Substitutions in a nanobody against an ArnR1-like winged helix-turn-helix protein

The target is an ArnR1-like winged helix-turn-helix domain-containing protein from an unclassified Methanothrix, or possibly one domain of it: MSLKRDKLDIICEILQRCVDGATKTSIVYKVNLNFRTVNPYLDLLMARGFLEMVPGSVKFYKTSPKGMKLLDELRSINADLKEIAESELVP

The starting binder is a nanobody (VHH): QVQLVESGGALVQPGGSLRLSCAASGFTVSNKWVRWYRQAPGKEREWVAGMSKDGGIISYEDSVKGRFTISRDDARNTVYLQMNSLKPEDTAVYYCNVQGDGNYWGQGTQVTVSS

Predicted starting complex, target first:
């Protein structure tokens, strides 16, 4: 298993999960991580501005506009690759 | 009572250097995410540099990598952006952002790089 592919998948899942806001506990559960493993990802994504934390009594991570742009670009690339991989016939 | 105030923005010639400061009051910058953004006229605000809570992860936008350095002085409760080898395309209002339990923004400081 490629560590590079695993890390990219995890980043994408965290960004997707946080589109509408997610607690750290929700991220750990839904992305199938643990609290120790999730921290480096959250720290990196926060430092690069892909995630923001919504202030309040319950702390939520929310995908920022920069993070949404990255996620949209990844979705577009994946859609293009899926179309190519499916070997569509062009009249 | 809670404030972030940027300072150090100036008019500078291409190739020059400038150090921006971002002083916090009413909260501490320690153990918080710190970032710098900039916004040129007519453009979207863009991320420039960021530092993790413990300082172990420091990242830069590609166009400033090697020229800009983000740092934090917890004793002075201040964040810095050292900008070297400045180019006209670095012209923008620079904003600092500190995030922890709260999310704090400054009002910005103007940097102009022109002959």
């Amino acid at each position: 298993m490629s560590l590079k592919r695993d890390k990219l998948d995890i980043i994408c899942e965290i960004l997707q999960r946080c589109v509408d806001g997610a607690t750290k506990t929700s991220i750990v559960y839904k992305v199938n991580l643990n609290f120790r493993t999730v921290n480096p990802y959250l720290d990196l994504l926060m430092a690069r501005g892909f995630l923001e934390m919504v202030p309040g009594s319950v702390k939520f991570y929310k995908t920022s506009p920069k993070g949404m742009k990255l996620l949209d670009e990844l979705r577009s690339i994946n859609a293009d690759l899926k179309e190519i991989a499916e070997s569509e016939l062009v009249p | 009572q809670v404030q972030l105030v940027e300072s150090g923005g100036a008019l500078v010639q291409p190739g020059g250097s400038l150090r921006l400061s971002c002083a916090a009051s009413g909260f501490t910058v320690s153990n918080k995410w710190v970032r710098w953004y900039r916004q040129a006229p007519g453009k979207e605000r863009e991320w420039v540099a960021g530092m993790s809570k413990d300082g172990g992860i420091i990242s830069y936008e590609d166009s400033v990598k090697g020229r800009f350095t983000i740092s934090r002085d917890d004793a002075r409760n201040t964040v810095y952006l050292q900008m070297n080898s400045l180019k006209p395309e670095d012209t923008a209002v620079y904003y600092c952002n500190v995030q922890g339990d709260g999310n704090y923004w400054g009002q910005g400081t103007q940097v102009t790089v022109s002959s």

Numbering runs sequentially along each chain and follows no antibody scheme. All structures and changes in binding described here are computed, and none is measured.

The site includes a target helix carrying D43, L44, M46, A47 and R48, an adjoining strand with L51 to M53, and nearby K59 and K66. In the binder's CDR1, W33 hydrogen-bonds to target D43 and rests against M46 and M53, while R35 bonds to the target backbone. Framework W47 and CDR2 meet the helix, and CDR3 reaches the strand and K59. Each variant is built on and compared with the reference, the best design so far, which at first is the starting binder.

The first variant changes G to S at position 50 and K to L at position 53, both in CDR2. The glycine grazes target A47, and the lysine grazes D43. The variant ranks lower. It has no reliable placement on the target, so there are no new contacts to show which substitution is responsible.

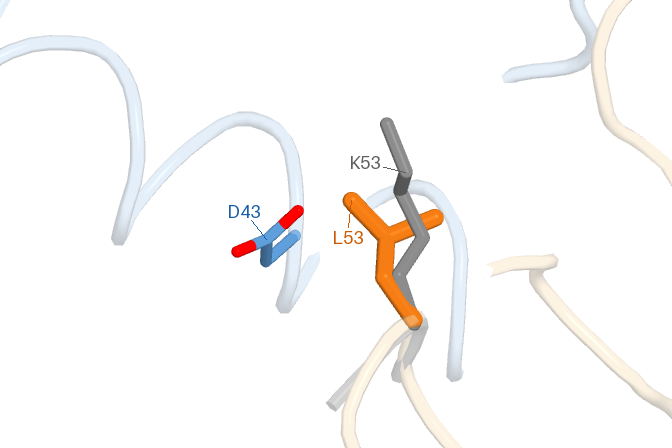
K to L at binder position 53 beside target D43, with the old side chain gray, the new one orange and target residues blue. The close-ups each come from a single predicted structure, whose polar contacts are dashed; the text follows the consensus of the predictions, so the two can differ.

Next come R to Y at position 35 and I to T at position 57. R35 hydrogen-bonds to the backbone of target M46 and L51 and lies against G49, while I57, in CDR2, leans on D43 and L44. Predicted affinity is lower, and the binding geometry is uncertain. Tyrosine probably cannot reproduce the way arginine donates to several backbone oxygens, and threonine offers less nonpolar surface than isoleucine. Either loss could matter.

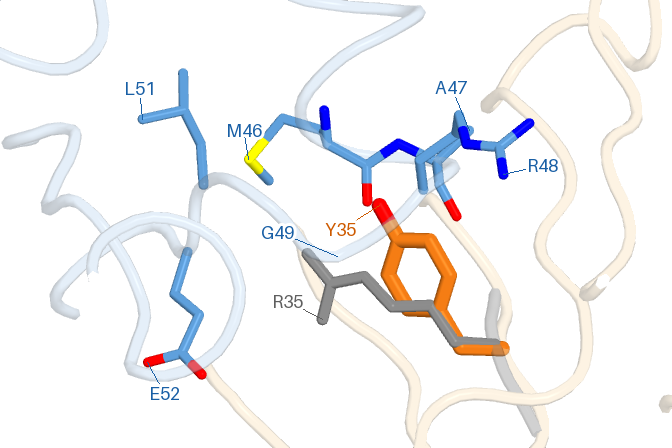
R to Y at binder position 35, with target M46, G49 and L51 among the residues drawn.

Another variant combines G to F at position 50, next to target A47, with D to V at position 101, where the CDR3 aspartate forms a salt bridge with target K59. The pair is expected to hurt. No dependable complex emerges, but valine cannot keep a salt bridge, and a phenyl ring may be too large for the space beside the helix.

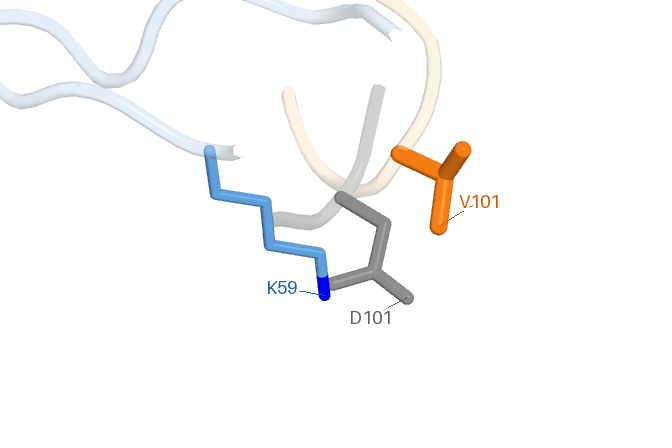
D to V at binder position 101, shown with target K59.

G to R at position 50 is then paired with G to L at position 100, in CDR3. These glycines make only glancing contact with target A47 and M53, respectively. The design ranks below the reference and cannot be placed with confidence. Crowding is a plausible cause, since a glycine with little contact may sit where there is no room for anything larger.

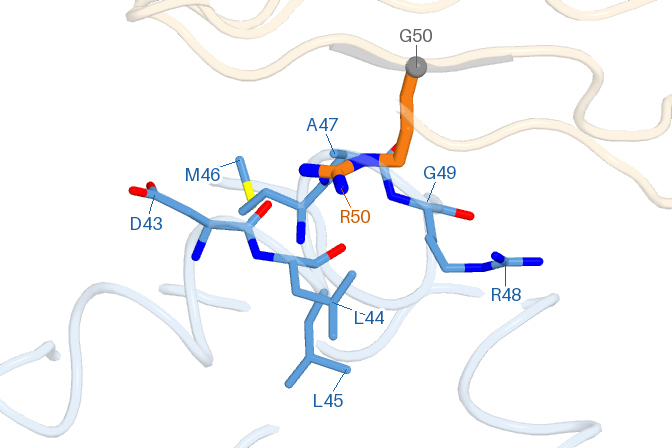
G to R at binder position 50, alongside target residues D43 through G49.

Within CDR3, Q to N at position 99 accompanies G to I at position 100. Q99 lies against target M46, E52 and M53 and hydrogen-bonds to the M53 backbone, while G100 just brushes M53. The result is lower predicted affinity, with no trustworthy pose. Asparagine keeps the amide but is one carbon shorter, so it may fail to reach the strand. The branched isoleucine could also distort the loop.

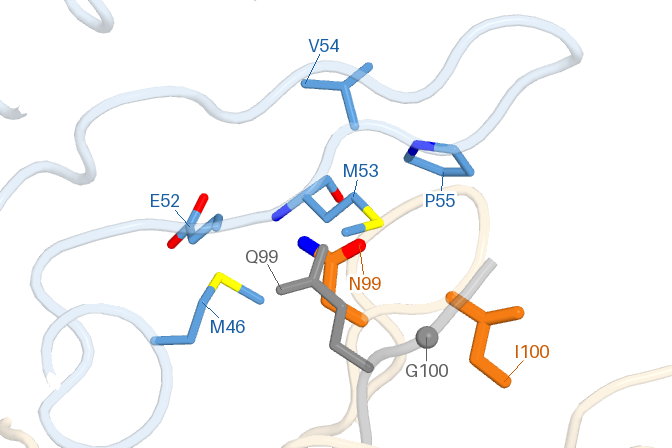
Q to N at binder position 99 and G to I at position 100, with target M46 and E52 through P55.

A single substitution follows, G to D at position 50, where the binder skims target A47. It ranks lower, and its placement is unresolved. This time the loss belongs to position 50 alone. A carboxylate there would probably be shielded from water near an alanine and backbone oxygens, which cannot compensate for its charge, and its size may be a problem too.

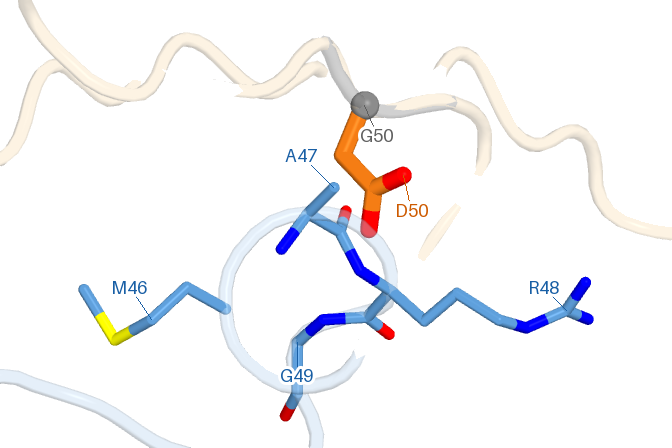
G to D at binder position 50, near target M46, A47, R48 and G49.

The next variant has S to G at position 59 and D to P at position 101. The CDR2 serine rests against target R48, and the aspartate pairs with target K59. Together the substitutions are expected to hurt, and the modelled complex is unreliable. Both remove a contacting group, and both may alter the backbone, because glycine loosens a chain and proline restricts it.

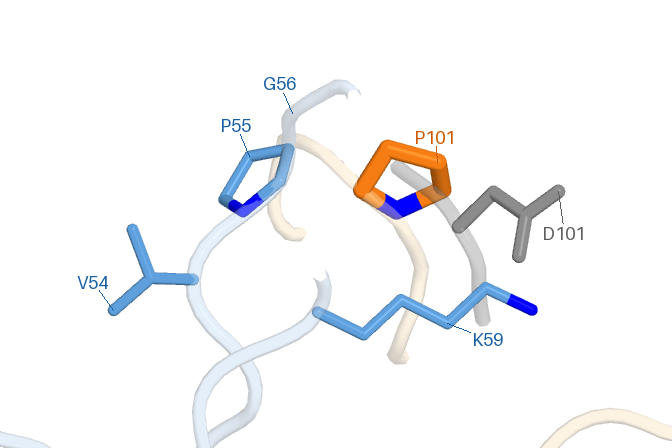
D to P at binder position 101, with target V54, P55, G56 and K59.

S to E at position 52 replaces a small CDR2 residue that sits against target D43. Predicted affinity falls. Although no clear pose is available, a likely reason is that glutamate brings a longer, negatively charged side chain up to an aspartate that is already negative.

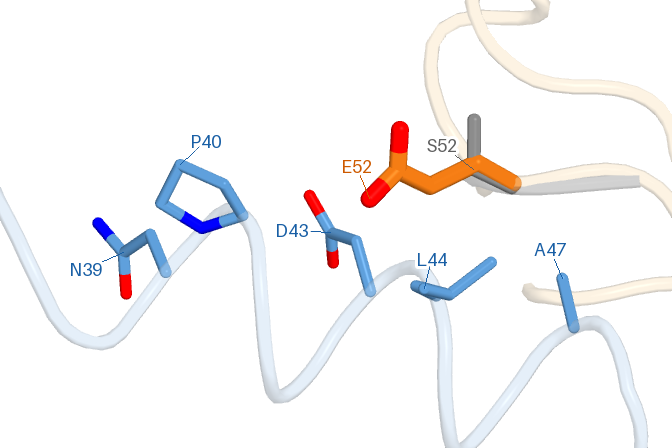
S to E at binder position 52, with target N39, P40, D43, L44 and A47.

G to K at position 100 changes only the CDR3 glycine that brushes target M53. This variant ranks lower and has no well-defined position on the target. Contacts do not explain the loss, though the loop may need a backbone shape that glycine adopts more easily than other residues.

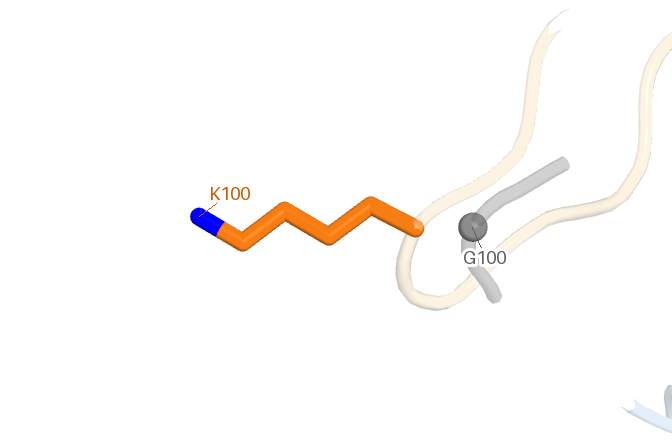
G to K at binder position 100, with no target residue close enough to be drawn.

V to L at position 34, in CDR1, comes with D to Y at position 54, in CDR2. Neither original residue contacts the target consistently. The variant ranks higher and becomes the reference, carrying both substitutions forward. L34 still makes no steady contact, and Y54 only grazes target D43, but their surroundings change. Binder S52 and the backbone of K53 now hydrogen-bond to D43, and D101 settles against target K59, while Q99 loses its contact with E52. Removing a negative charge near D43 may let CDR2 approach more closely, although a contribution from L34 cannot be separated out.

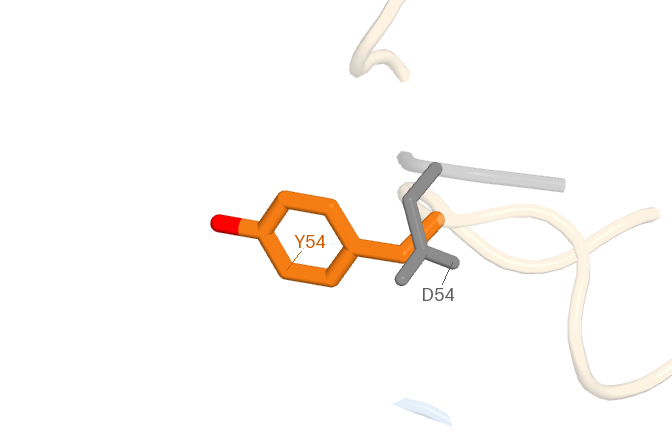
D to Y at binder position 54, with no target residue within drawing range.

On this reference, S to Q at position 59 lengthens the side chain that meets target R48. Predicted affinity is lower. Yet glutamine contacts target L44 and R48 and hydrogen-bonds to R48, and binder Q99 regains its contact with E52. These gains do not explain the outcome. Perhaps fixing a flexible polar group beside a leucine costs more than the new bond returns.

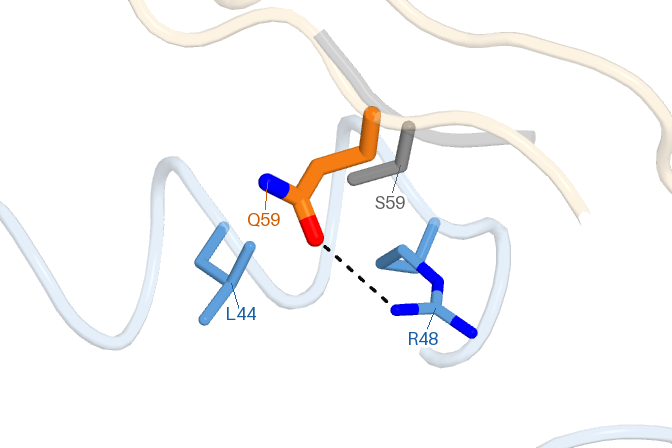
S to Q at binder position 59, beside target L44 and R48.

G to S at position 50 now appears alone, again replacing the glycine that skims target A47. It ranks far lower, with no credible pose. Serine is a small, uncharged addition, so this result and the earlier ones with F, R and D suggest that the helix passes too close to leave room for a side chain.

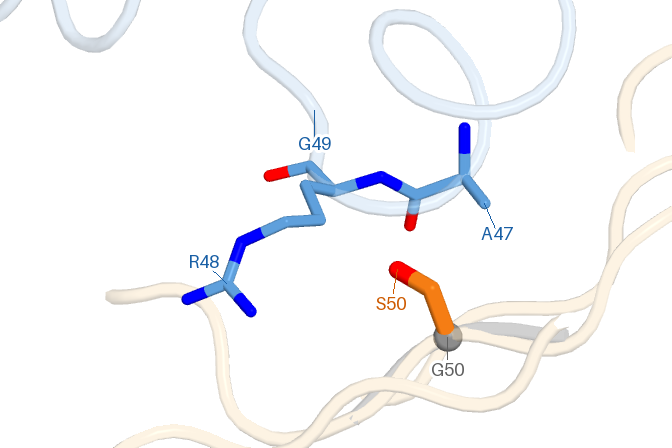
G to S at binder position 50, with target A47, R48 and G49.

S to V at position 52 is combined with I to V at position 57. In the reference, S52 hydrogen-bonds to target D43 and I57 leans on L44. Predicted affinity is much lower, and the arrangement of the complex is uncertain. Valine has no hydroxyl to offer D43 and less reach than isoleucine toward L44, so either substitution may contribute.

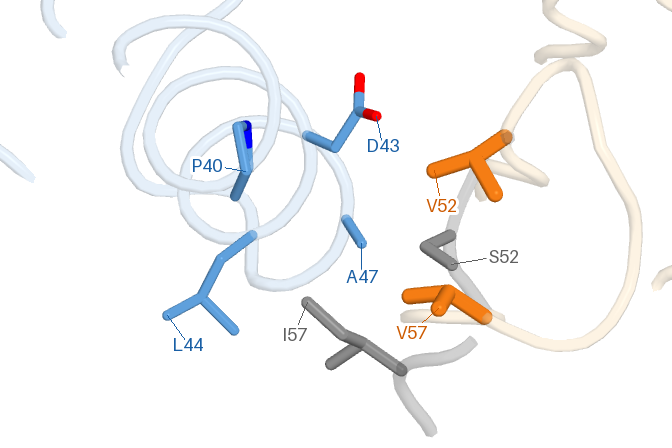
S to V at binder position 52 and I to V at position 57, with target P40, D43, L44 and A47.

The following variant changes G to R at position 55, in CDR2, and G to N at position 102, in CDR3. Neither glycine has a steady partner on the target. The pair is expected to help, and both substitutions join the reference. R55 hydrogen-bonds to target D43 through its backbone, while N102 lightly touches P55. The gain may reflect a better-positioned CDR2 loop or added positive charge near D43, but neither substitution is tested alone.

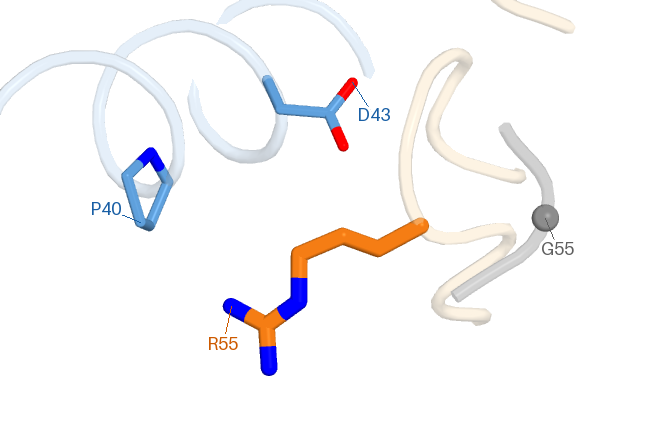
G to R at binder position 55, with target P40 and D43.

G to Y at position 100 and N to A at position 102 then replace residues in faint contact with target M53 and P55, respectively. This design ranks lower. Despite its large ring, Y100 still only brushes M53, and A102 has no consistent contact. A preference for glycine at position 100 would fit the results with L, I and K, though losing the asparagine may also count.

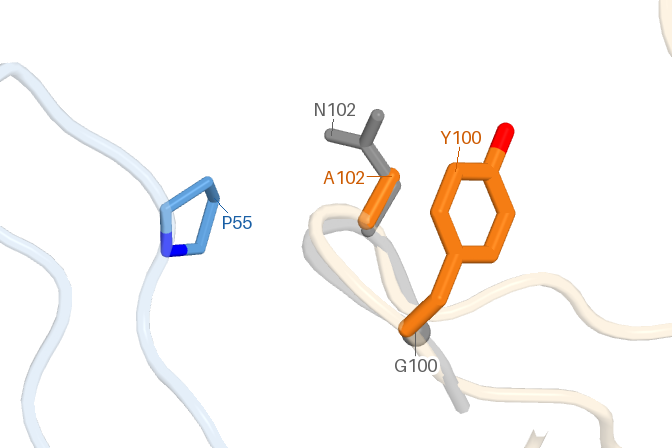
G to Y at binder position 100 and N to A at position 102, shown with target P55.

S to F at position 59 replaces a serine that, in the current reference, scarcely reaches target R48. Predicted affinity is higher, and this variant becomes the reference. The ring lies against target L44, A47 and R48. Leucine, alanine and the carbon stem of arginine offer a largely nonpolar surface, which probably suits a rigid hydrophobic ring better than it suits serine, glycine or the polar glutamine.

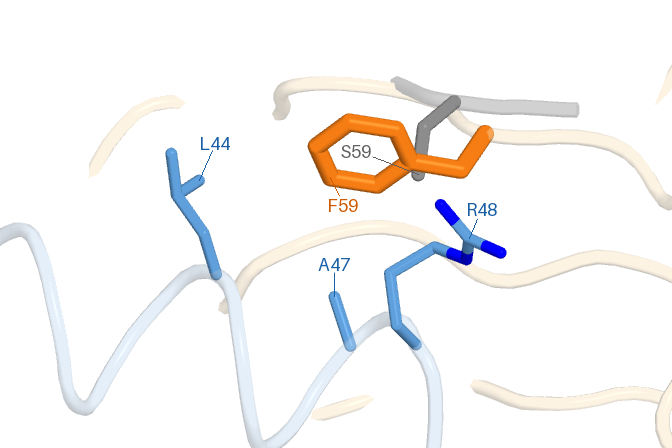
S to F at binder position 59, with target L44, A47 and R48.

S to A at position 52 is paired with D to T at position 101. S52 touches and hydrogen-bonds to target D43, while D101 lies against target K59 in a salt bridge. The substitutions are expected to hurt. A52 is left with slight contacts to target D43, L44 and A47, and T101 with slight contacts to M53, V54, P55 and K59. These apparently do not replace the lost polar interactions, although the share of each is unknown.

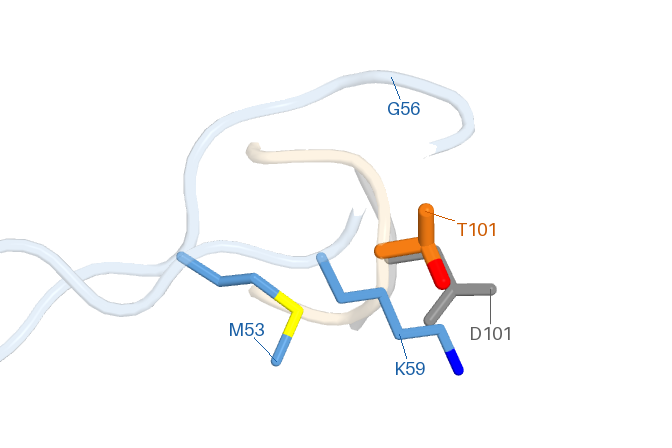
D to T at binder position 101, with target M53, G56 and K59.

The best design overall carries V to L at position 34, D to Y at 54, G to R at 55, S to F at 59 and G to N at 102. It ranks far higher than the starting binder, and its interface is predicted with confidence.

Its sequence is: QVQLVESGGALVQPGGSLRLSCAASGFTVSNKWLRWYRQAPGKEREWVAGMSKYRGIIFYEDSVKGRFTISRDDARNTVYLQMNSLKPEDTAVYYCNVQGDNNYWGQGTQVTVSS

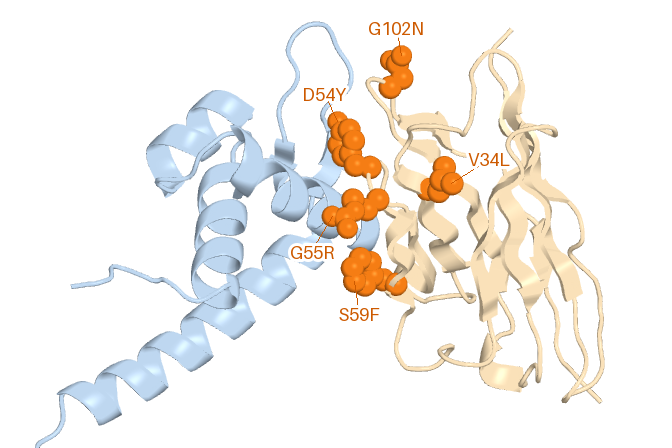
The whole final complex, with the target pale blue, the binder pale orange and side chains that differ from the start as orange spheres.

The predictions favor a binder that surrounds target D43 with hydrogen-bond donors. In the final model these are the side chains of W33 and S52 and the backbones of K53 and Y54, while the earlier bond from R55 is no longer among the main contacts. Position 52 appears to need a small hydroxyl-bearing residue, and acidic residues nearby seem best avoided. Further along the helix, hydrophobic side chains are favored, with binder I57 against target L44 and binder F59 across L44, A47 and R48.

The models also retain bonds to the target backbone, from binder R35 to M46 and L51, from W47 to A47 and from Q99 to M53, along with the salt bridge from D101 to target K59. This argues for long donors at 35 and 99, an acid at 101 and tryptophans at 33 and 47, with the caution that the tryptophans are never varied and the others change only in pairs. Finally, the predictions favor keeping glycine at positions 50 and 100, where every variant that adds a side chain ranks lower.